# Side-chain swaps in a nanobody against a DUF3303 protein

The target is a DUF3303 domain-containing protein.

Target sequence: MKFMMTFHWAPDKEQRAEAIDRFLRTGGLPPEGIQLLGRWTSADLGSGFDLLETDDAAKLTEFAYQWSDLMELEIMPVLEDAELAAVLGRVAKK

Starting nanobody, numbered sequentially along the chain: EVQLVESGGGVVQPGGSLRLSCAASGFTLSDANIYWYRQAAGIERELIASIIGDSKPYYVDSVKGRFTISRDNSENTMYLQMNSLRAEDTGLYYCAAASYRDPDGFRFMYSYWGQGTLVTVSS

Folding the sequences together gives this model.
């Protein structure tokens, strides 16, 4: 199952410096059991987006915990086109 | 199939040295971020060394100056040289890597984990 994790860098100078240092140490690697399919960072360094794949939602909480001291995080399940089409087909027939 | 396989763990006396190897298959380490983690009994897995892109290696304070992370692109293998080993270095050692792959013409970053190799430091 795929998820989008959106993260927002704190504007605070000290928290930003620590987040940069932790990222340079870890590359933002998620725990075992989560695949990082892609990462995008906004050009203003204000936010970022991780496309994640896992079958264990508890792993997502573990990953969020590793970063929630420095960033605001949102995690949402996302649908691929085939999954979306299937759902829309079911609901449109009502 | 994509794999990371650790080897080189074993029993060693305090003050000794050990070299861990982690061979990659199914992807290339030359452009990968590479990592070594350690898990002692009753403790969560911790990052101990990494190379992210072309940056200088990172080491956690407890191993800095004693451990060296490296890679050999011709062997598609990463290493952890462990010197001046201590009893508290005992644990299960995992390699990990994050690398770009292009399975369908789209370039995504994927992460991979080894199964672990045991290091025991005992007198």
């Amino acid at each position: 199952m795929k998820f989008m994790m959106t993260f927002h860098w704190a504007p605070d100078k000290e928290q930003r410096a620590e987040a940069i240092d932790r990222f340079l140490r870890t590359g933002g690697l998620p725990p075992e059991g989560i695949q990082l399919l892609g990462r995008w960072t906004s050009a203003d360094l204000g936010s970022g987006f991780d496309l994640l794949e896992t079958d264990d939602a508890a792993k997502l909480t573990e990953f969020a915990y590793q970063w929630s001291d420095l960033m605001e995080l949102e995690i949402m399940p996302v649908l691929e086109d085939a999954e979306l089409a299937a759902v829309l087909g079911r609901v449109a027939k009502k | 199939e994509v794999q990371l396989v650790e080897s080189g763990g074993g029993v060693v006396q305090p003050g000794g040295s050990l070299r861990l190897s982690c061979a990659a298959s199914g992807f290339t380490l030359s452009d990968a971020n590479i990592y070594w983690y350690r898990q002692a009994a009753g403790i969560e897995r911790e990052l101990i060394a990494s190379i992210i892109g072309d940056s200088k290696p990172y080491y956690v304070d407890s191993v800095k100056g004693r451990f060296t992370i490296s890679r050999d692109n011709s062997e598609n293998t990463m290493y952890l040289q462990m010197n001046s080993l201590r009893a508290e270095d005992t644990g299960l050692y995992y390699c990990a890597a994050a690398s770009y792959r292009d399975p369908d013409g789209f370039r995504f970053m994927y992460s991979y984990w080894g199964q672990g190799t045991l290091v025991t430091v005992s007198s």

All structures here are computed rather than measured, so every effect on binding is a prediction.

## 1. Y35→V/S50→D

Binder Y35, in CDR1, lies against target T26 and L29 and hydrogen-bonds to the T26 backbone. Binder S50, in CDR2, bonds to the backbone of target R25.

The predicted effect of replacing both is negative, and the starting design remains the running best. The variant cannot be placed reliably, perhaps because neither new side chain can donate a hydrogen bond.

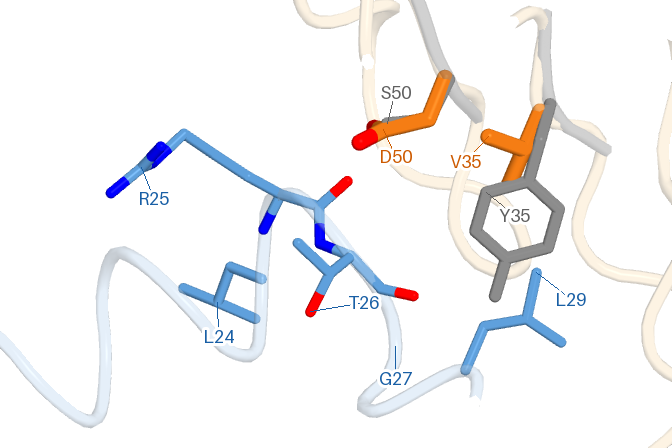
Y35→V/S50→D laid onto the earlier pose, with old side chains gray, new ones orange, and target residues including R25, T26 and L29 blue. These views use one predicted model apiece and draw its polar contacts as dashes; only those that persist from model to model count as bonds in the text.

## 2. Y110→M/S111→Y

In CDR3, binder Y110 rests on target L37, while binder S111 bonds to target Q35 through both backbone and side chain.

This pair has a negative predicted effect and is dropped. No dependable arrangement emerges. Tyrosine may be too bulky at 111, though the swaps cannot be judged separately.

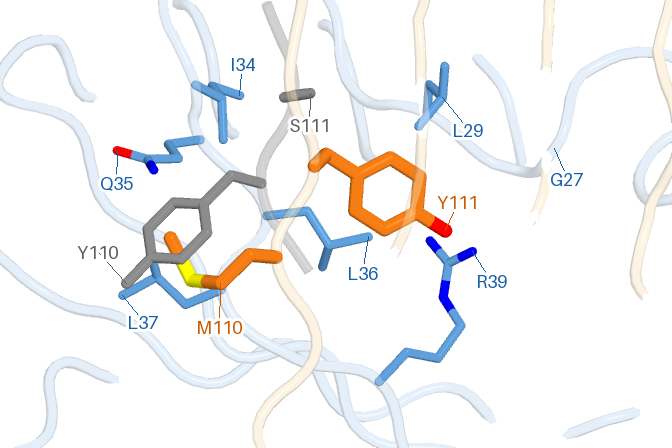
Y110→M/S111→Y beside target L29, Q35 and L37.

## 3. Y35→S/S50→Q

These swaps replace the binder side chains that bond to the backbone of target T26 and R25.

The predicted effect is negative, leaving the starting design in place, and the variant's position is uncertain. Both new residues can donate hydrogen bonds, which suggests that reach and shape matter as well as polarity.

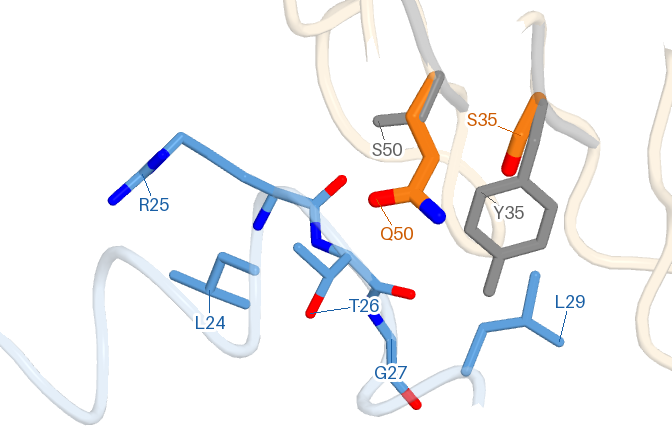
Y35→S/S50→Q laid onto the earlier pose near target R25, T26 and L29.

## 4. F108→R

Binder F108, in CDR3, sets its ring against target L37.

With arginine the predicted effect is positive, and this variant becomes the running best. Binder R108 still touches target L37, plausibly through its aliphatic stem. Binder M109 gains contact with target L29 and L36 and a backbone-to-backbone bond with the latter, while the side chain of binder S111 loses its bond to target Q35. The benefit may come from the loop settling differently along the target strand.

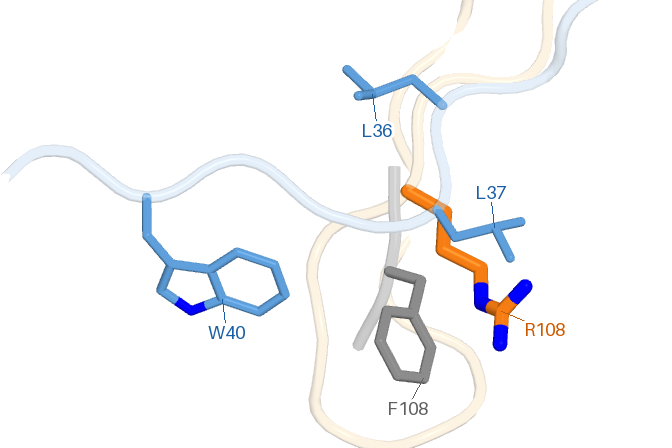
F108→R with target L36, L37 and W40.

## 5. I52→V/S111→N

In the running best, CDR2 residue I52 covers target R25, T26 and G27, and binder S111 holds target Q35 only through a backbone bond.

The predicted effect is positive, and both swaps are carried forward. Binder V52 meets target L24, T26 and G27. Binder N111 keeps the backbone bond, nestles against target L29, P30 and Q35, and bonds to the backbone of I34 and L36. Nearby, binder R108 forms a salt bridge with target E80, while binder M109 leaves target L29 and pairs with the backbone of L37 instead of L36.

An amide can both donate and accept hydrogen bonds, which suits an exposed strand backbone. That is a likely source of the gain, although valine may contribute.

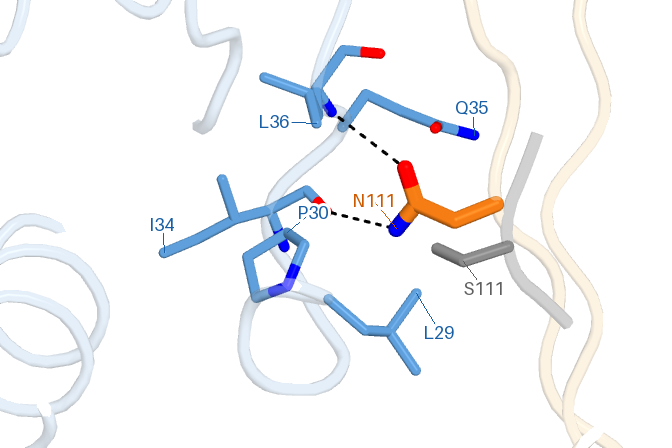
S111→N among target L29, P30, I34, Q35 and L36.

## 6. N111→G

Glycine removes the binder amide that bonds to target I34 and L36.

The swap is negative in its predicted effect, so asparagine stays. Binder G111 only grazes target L29 and Q35. Binder Y37 loses target L29, binder R108 loses its salt bridge, and binder M109 shifts its backbone bond back to target L36. Asparagine therefore appears to hold the surrounding loop in position as well as making its own bonds.

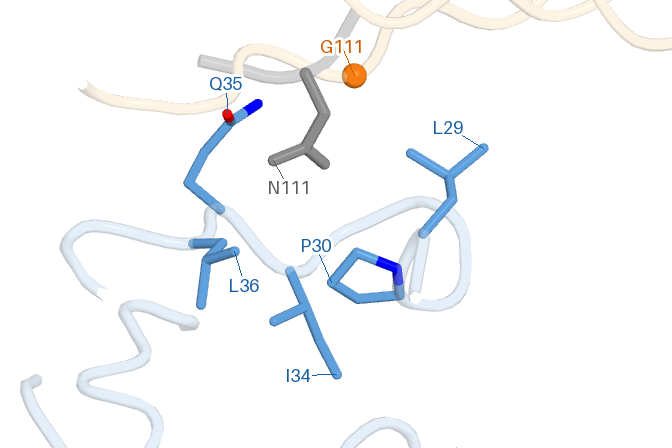
N111→G with target L29, I34, Q35 and L36.

## 7. S50→Y/N111→F

Aromatic rings replace binder S50 and N111, which bond to the target backbone at R25 and at I34 and L36, respectively.

The predicted effect is strongly negative, and neither swap is kept. The model finds no trustworthy fit, possibly because both sites are too confined for rings.

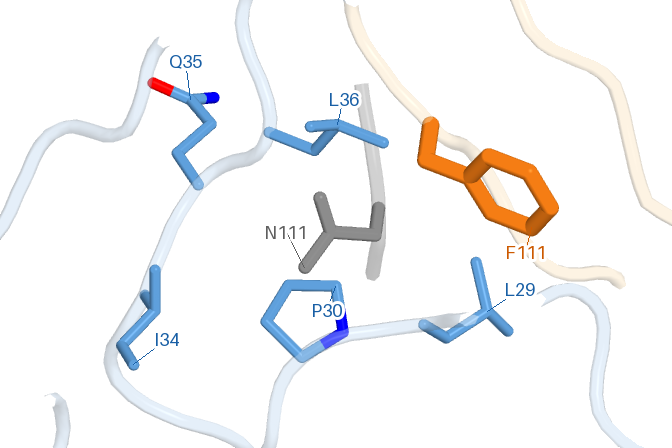
N111→F near target L29, I34, Q35 and L36.

## 8. S50→K

Binder S50, whose hydroxyl reaches the backbone of target R25, becomes a long, positively charged lysine.

A strongly negative predicted effect leaves the running best unchanged. Binder K50 merely brushes target L24, and the serine's bond is gone. Binder Y35 loses target T26, which binder Y37 now engages. Binder V52 loses target G27, and binder L47 picks up target R25. Lysine seems to push this face out of register.

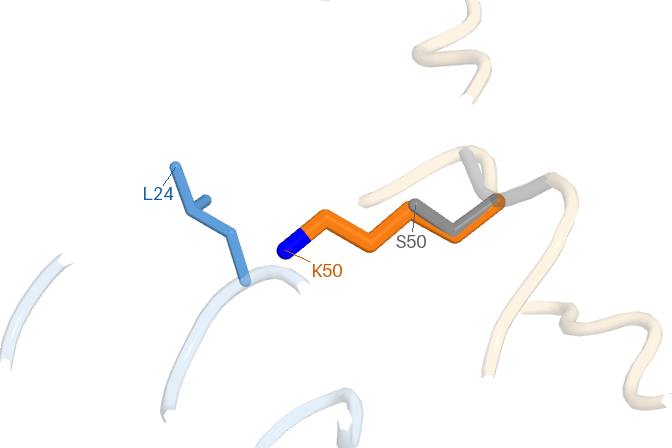
S50→K beside target L24, with the old binder laid onto the new pose.

## 9. Y35→N

Binder Y35 spans target T26 and L29 and bonds to the T26 backbone. Here it alone changes, to asparagine.

The predicted effect is strongly negative, and tyrosine is retained. Binder N35 makes only glancing contact with target R25, T26 and L29. New contacts from binder L47 to target R25 and binder Y110 to target Q35 do not compensate. Asparagine is probably too short to replace either the ring or its hydroxyl.

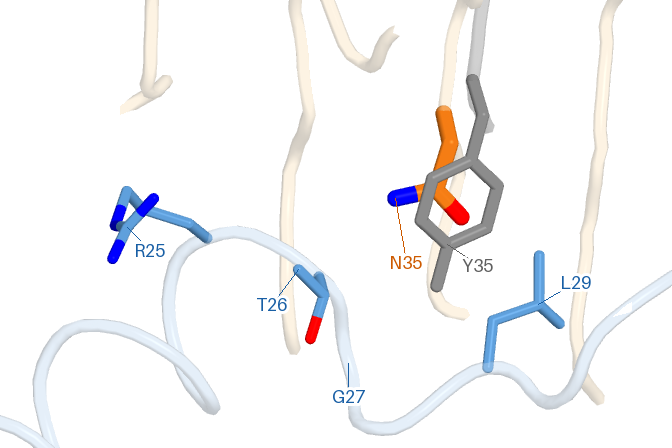
Y35→N with target R25, T26, G27 and L29.

## 10. S50→D

Aspartate replaces binder S50, the partner of the target R25 backbone, this time without another swap.

Its predicted effect is negative, so serine stays. Binder D50 scarcely reaches target R25 and T26. Binder Y58 gains a hydrogen bond to target R25, while binder R108 loses target L37. Even near an arginine, a carboxylate seems a poor substitute for a small hydrogen-bond donor.

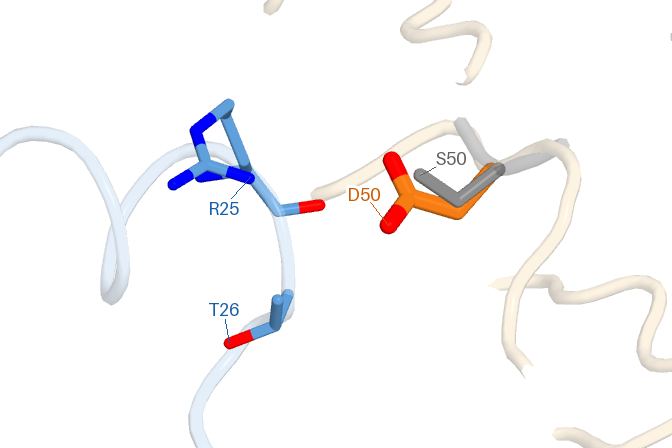
S50→D beside target R25 and T26.

## 11. S99→G/F106→V

Binder S99 and F106 both lie in CDR3, and neither has lasting contact with the target.

Together the swaps have a positive predicted effect and give the new running best. Neither new residue touches the target steadily. Binder M109 gains contact with target L37 and G38, while binder R108 gives up target L37 and the salt bridge to E80, so that bridge appears dispensable. A change in loop shape is plausible, but the contacts do not clearly explain the gain.

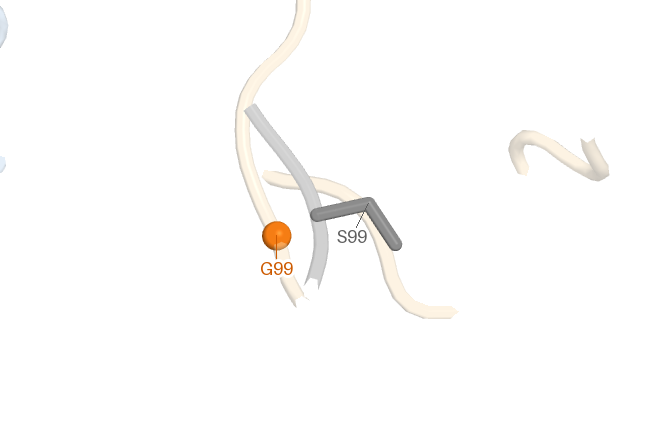
S99→G, with no target residue close enough to draw.

## 12. Y35→W/S50→D

Binder Y35 and S50, bonded to the backbone of target T26 and R25, become tryptophan and aspartate.

The predicted effect is strongly negative, and the variant is set aside. Its placement is unresolved. Aspartate was already unfavorable alone, and tryptophan may add to the cost by putting a wider ring where tyrosine offered a hydroxyl.

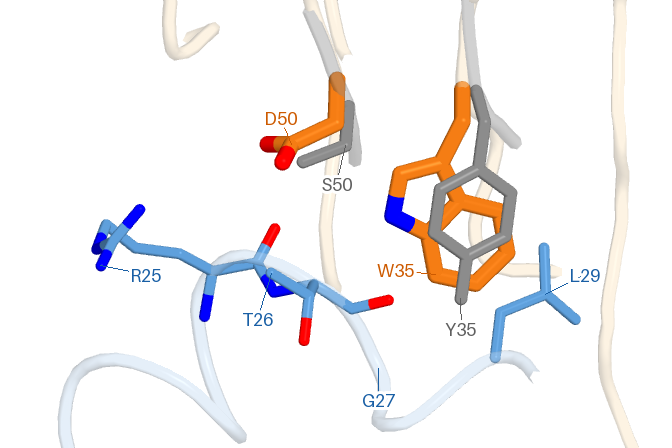
Y35→W/S50→D with target R25, T26, G27 and L29.

## 13. Y35→P/S50→N

The same binder pair, facing target R25, T26 and L29, becomes proline and asparagine.

Here too the predicted effect is strongly negative, and the running best stands. There is no reliable complex to inspect. Proline lacks tyrosine's reach and may also disturb the nanobody's own strand.

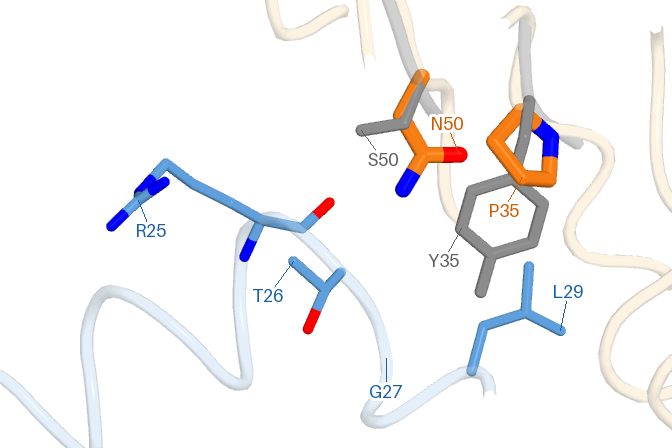
Y35→P/S50→N laid onto the earlier pose near target R25, T26 and L29.

## 14. Y35→I/S50→F

Hydrophobic side chains replace the binder hydroxyls that bond to target T26 and R25.

This variant has a strongly negative predicted effect and is discarded. It cannot be positioned with confidence, consistent with a stretch of target backbone that needs polar partners.

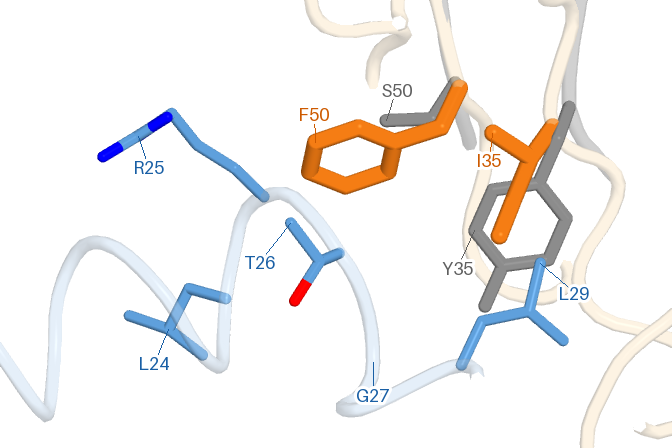
Y35→I/S50→F laid onto the earlier pose near target L24, R25, T26 and L29.

## 15. G53→F/K56→D/D102→E

Binder G53 and K56 in CDR2 and D102 in CDR3 have no persistent target contacts.

The predicted effect is positive, and all three swaps enter the running best. Binder F53 now lies against target F23, L24 and G27, while binder D56 and E102 remain without steady partners. Covering this hydrophobic patch at the end of a target helix is the most visible explanation, but a contribution from the other swaps cannot be excluded.

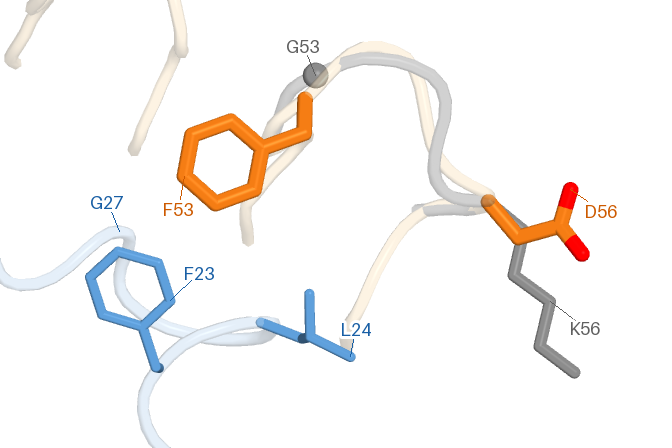
G53→F/K56→D with target F23, L24 and G27.

## 16. N111→F

Binder N111 touches target L29 and Q35 and bonds along the strand from I34 to L36. Phenylalanine now replaces it as a single swap.

The predicted effect is strongly negative, so asparagine remains. No credible binding geometry emerges. The ring cannot reproduce the amide's bonds and probably crowds the strand, which could also account for much of variant 7.

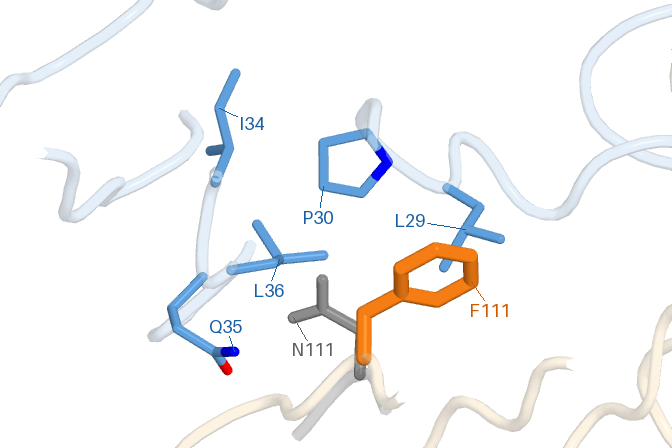
N111→F laid onto the earlier pose beside target L29, I34, Q35 and L36.

## 17. Y58→L/N111→Y

Binder Y58, in CDR2, leans on target R25, and binder N111 bonds to the backbone of target I34 and L36.

Swapping both has a strongly negative predicted effect, and neither change is kept. The complex is too uncertain to assign contacts. Every variant with a ring at 111 has fared poorly, making tyrosine the likelier cause, while leucine's share is unknown.

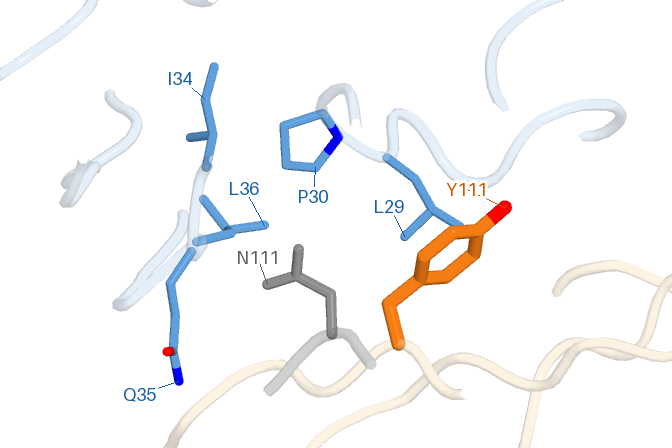
N111→Y near target L29, I34, Q35 and L36.

## 18. V52→Y

Binder V52 touches target L24 and G27, next to binder F53.

With tyrosine the predicted effect is negative, and valine stays. Binder Y52 keeps those contacts and adds target F23, and binder N111 regains target P30. However, binder F53 loses target F23 and L24. The neighboring rings seem to compete for one patch.

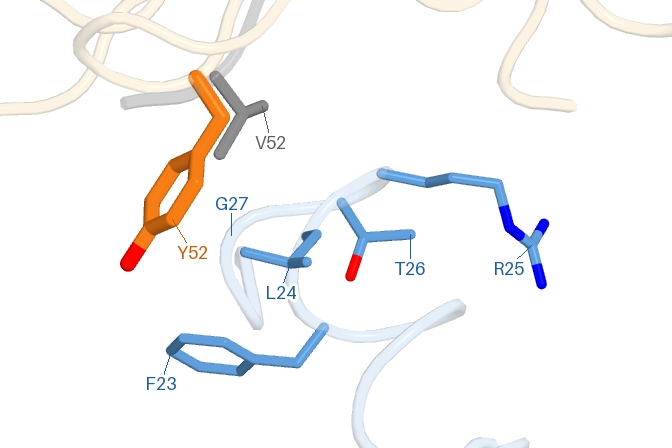
V52→Y with target F23, L24 and G27.

## 19. Y35→Q/Y58→W

Binder Y35 both covers and bonds to target T26 and also touches L29. Binder Y58 rests against target R25.

The predicted effect is strongly negative, and the running best is unchanged. Binder Q35 preserves the bond to the target T26 backbone but loses the close fit against T26 and L29, while binder W58 still meets target R25. This suggests that the hydrogen bond at 35 is insufficient without the ring, although tryptophan may carry its own cost.

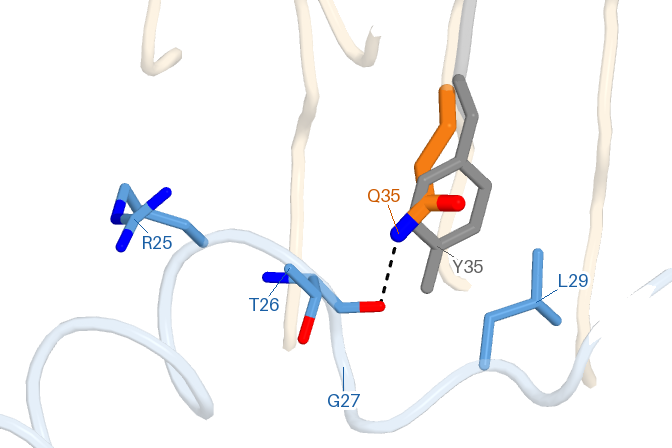
Y35→Q beside target R25, T26, G27 and L29.

## What this target wants from a binder

The best design is variant 15, which carries I52→V/G53→F/K56→D/S99→G/D102→E/F106→V/F108→R/S111→N. Relative to the start, the predicted effect is strongly positive, and the interface is modelled with confidence.

Its sequence: EVQLVESGGGVVQPGGSLRLSCAASGFTLSDANIYWYRQAAGIERELIASIVFDSDPYYVDSVKGRFTISRDNSENTMYLQMNSLRAEDTGLYYCAAAGYREPDGVRRMYNYWGQGTLVTVSS

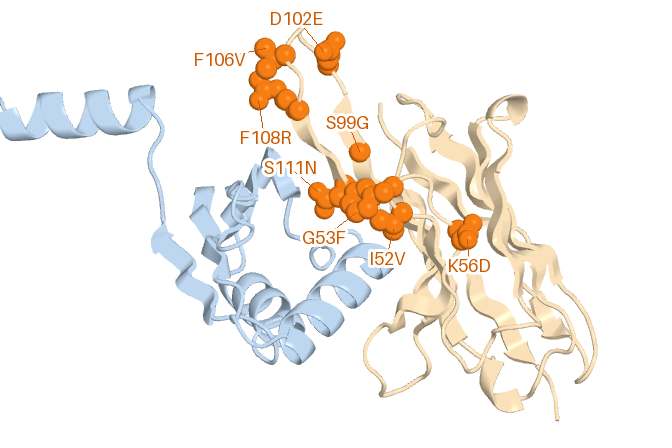
The whole final complex, with the target pale blue, the binder pale orange, and side chains that differ from the start as orange spheres.

The predictions favor a binder that meets exposed target backbone with polar groups of suitable reach. At target R25 and T26, that means a small serine at binder position 50 and a tyrosine at 35, whose ring also covers target L29. Along target I34 to L36, it means asparagine at binder position 111.

Around these bonds, the favored design adds nonpolar contact. Binder M109 lies along target L36 to R39, and a compact V52 leaves room for binder F53 on target F23 and L24. Binder Y58 rests on target R25. The framework contacts, never varied, complete the surface: binder Y37 and W113 on target L29, binder L47 on target T26, and a salt bridge from binder R45 to target E32.

The predictions disfavor replacing binder Y35, placing larger or charged residues at 50, putting glycine or an aromatic ring at 111, and crowding F53 with a ring at 52. Every gain comes with Y35 and S50 intact and the changes made elsewhere in CDR2 and CDR3.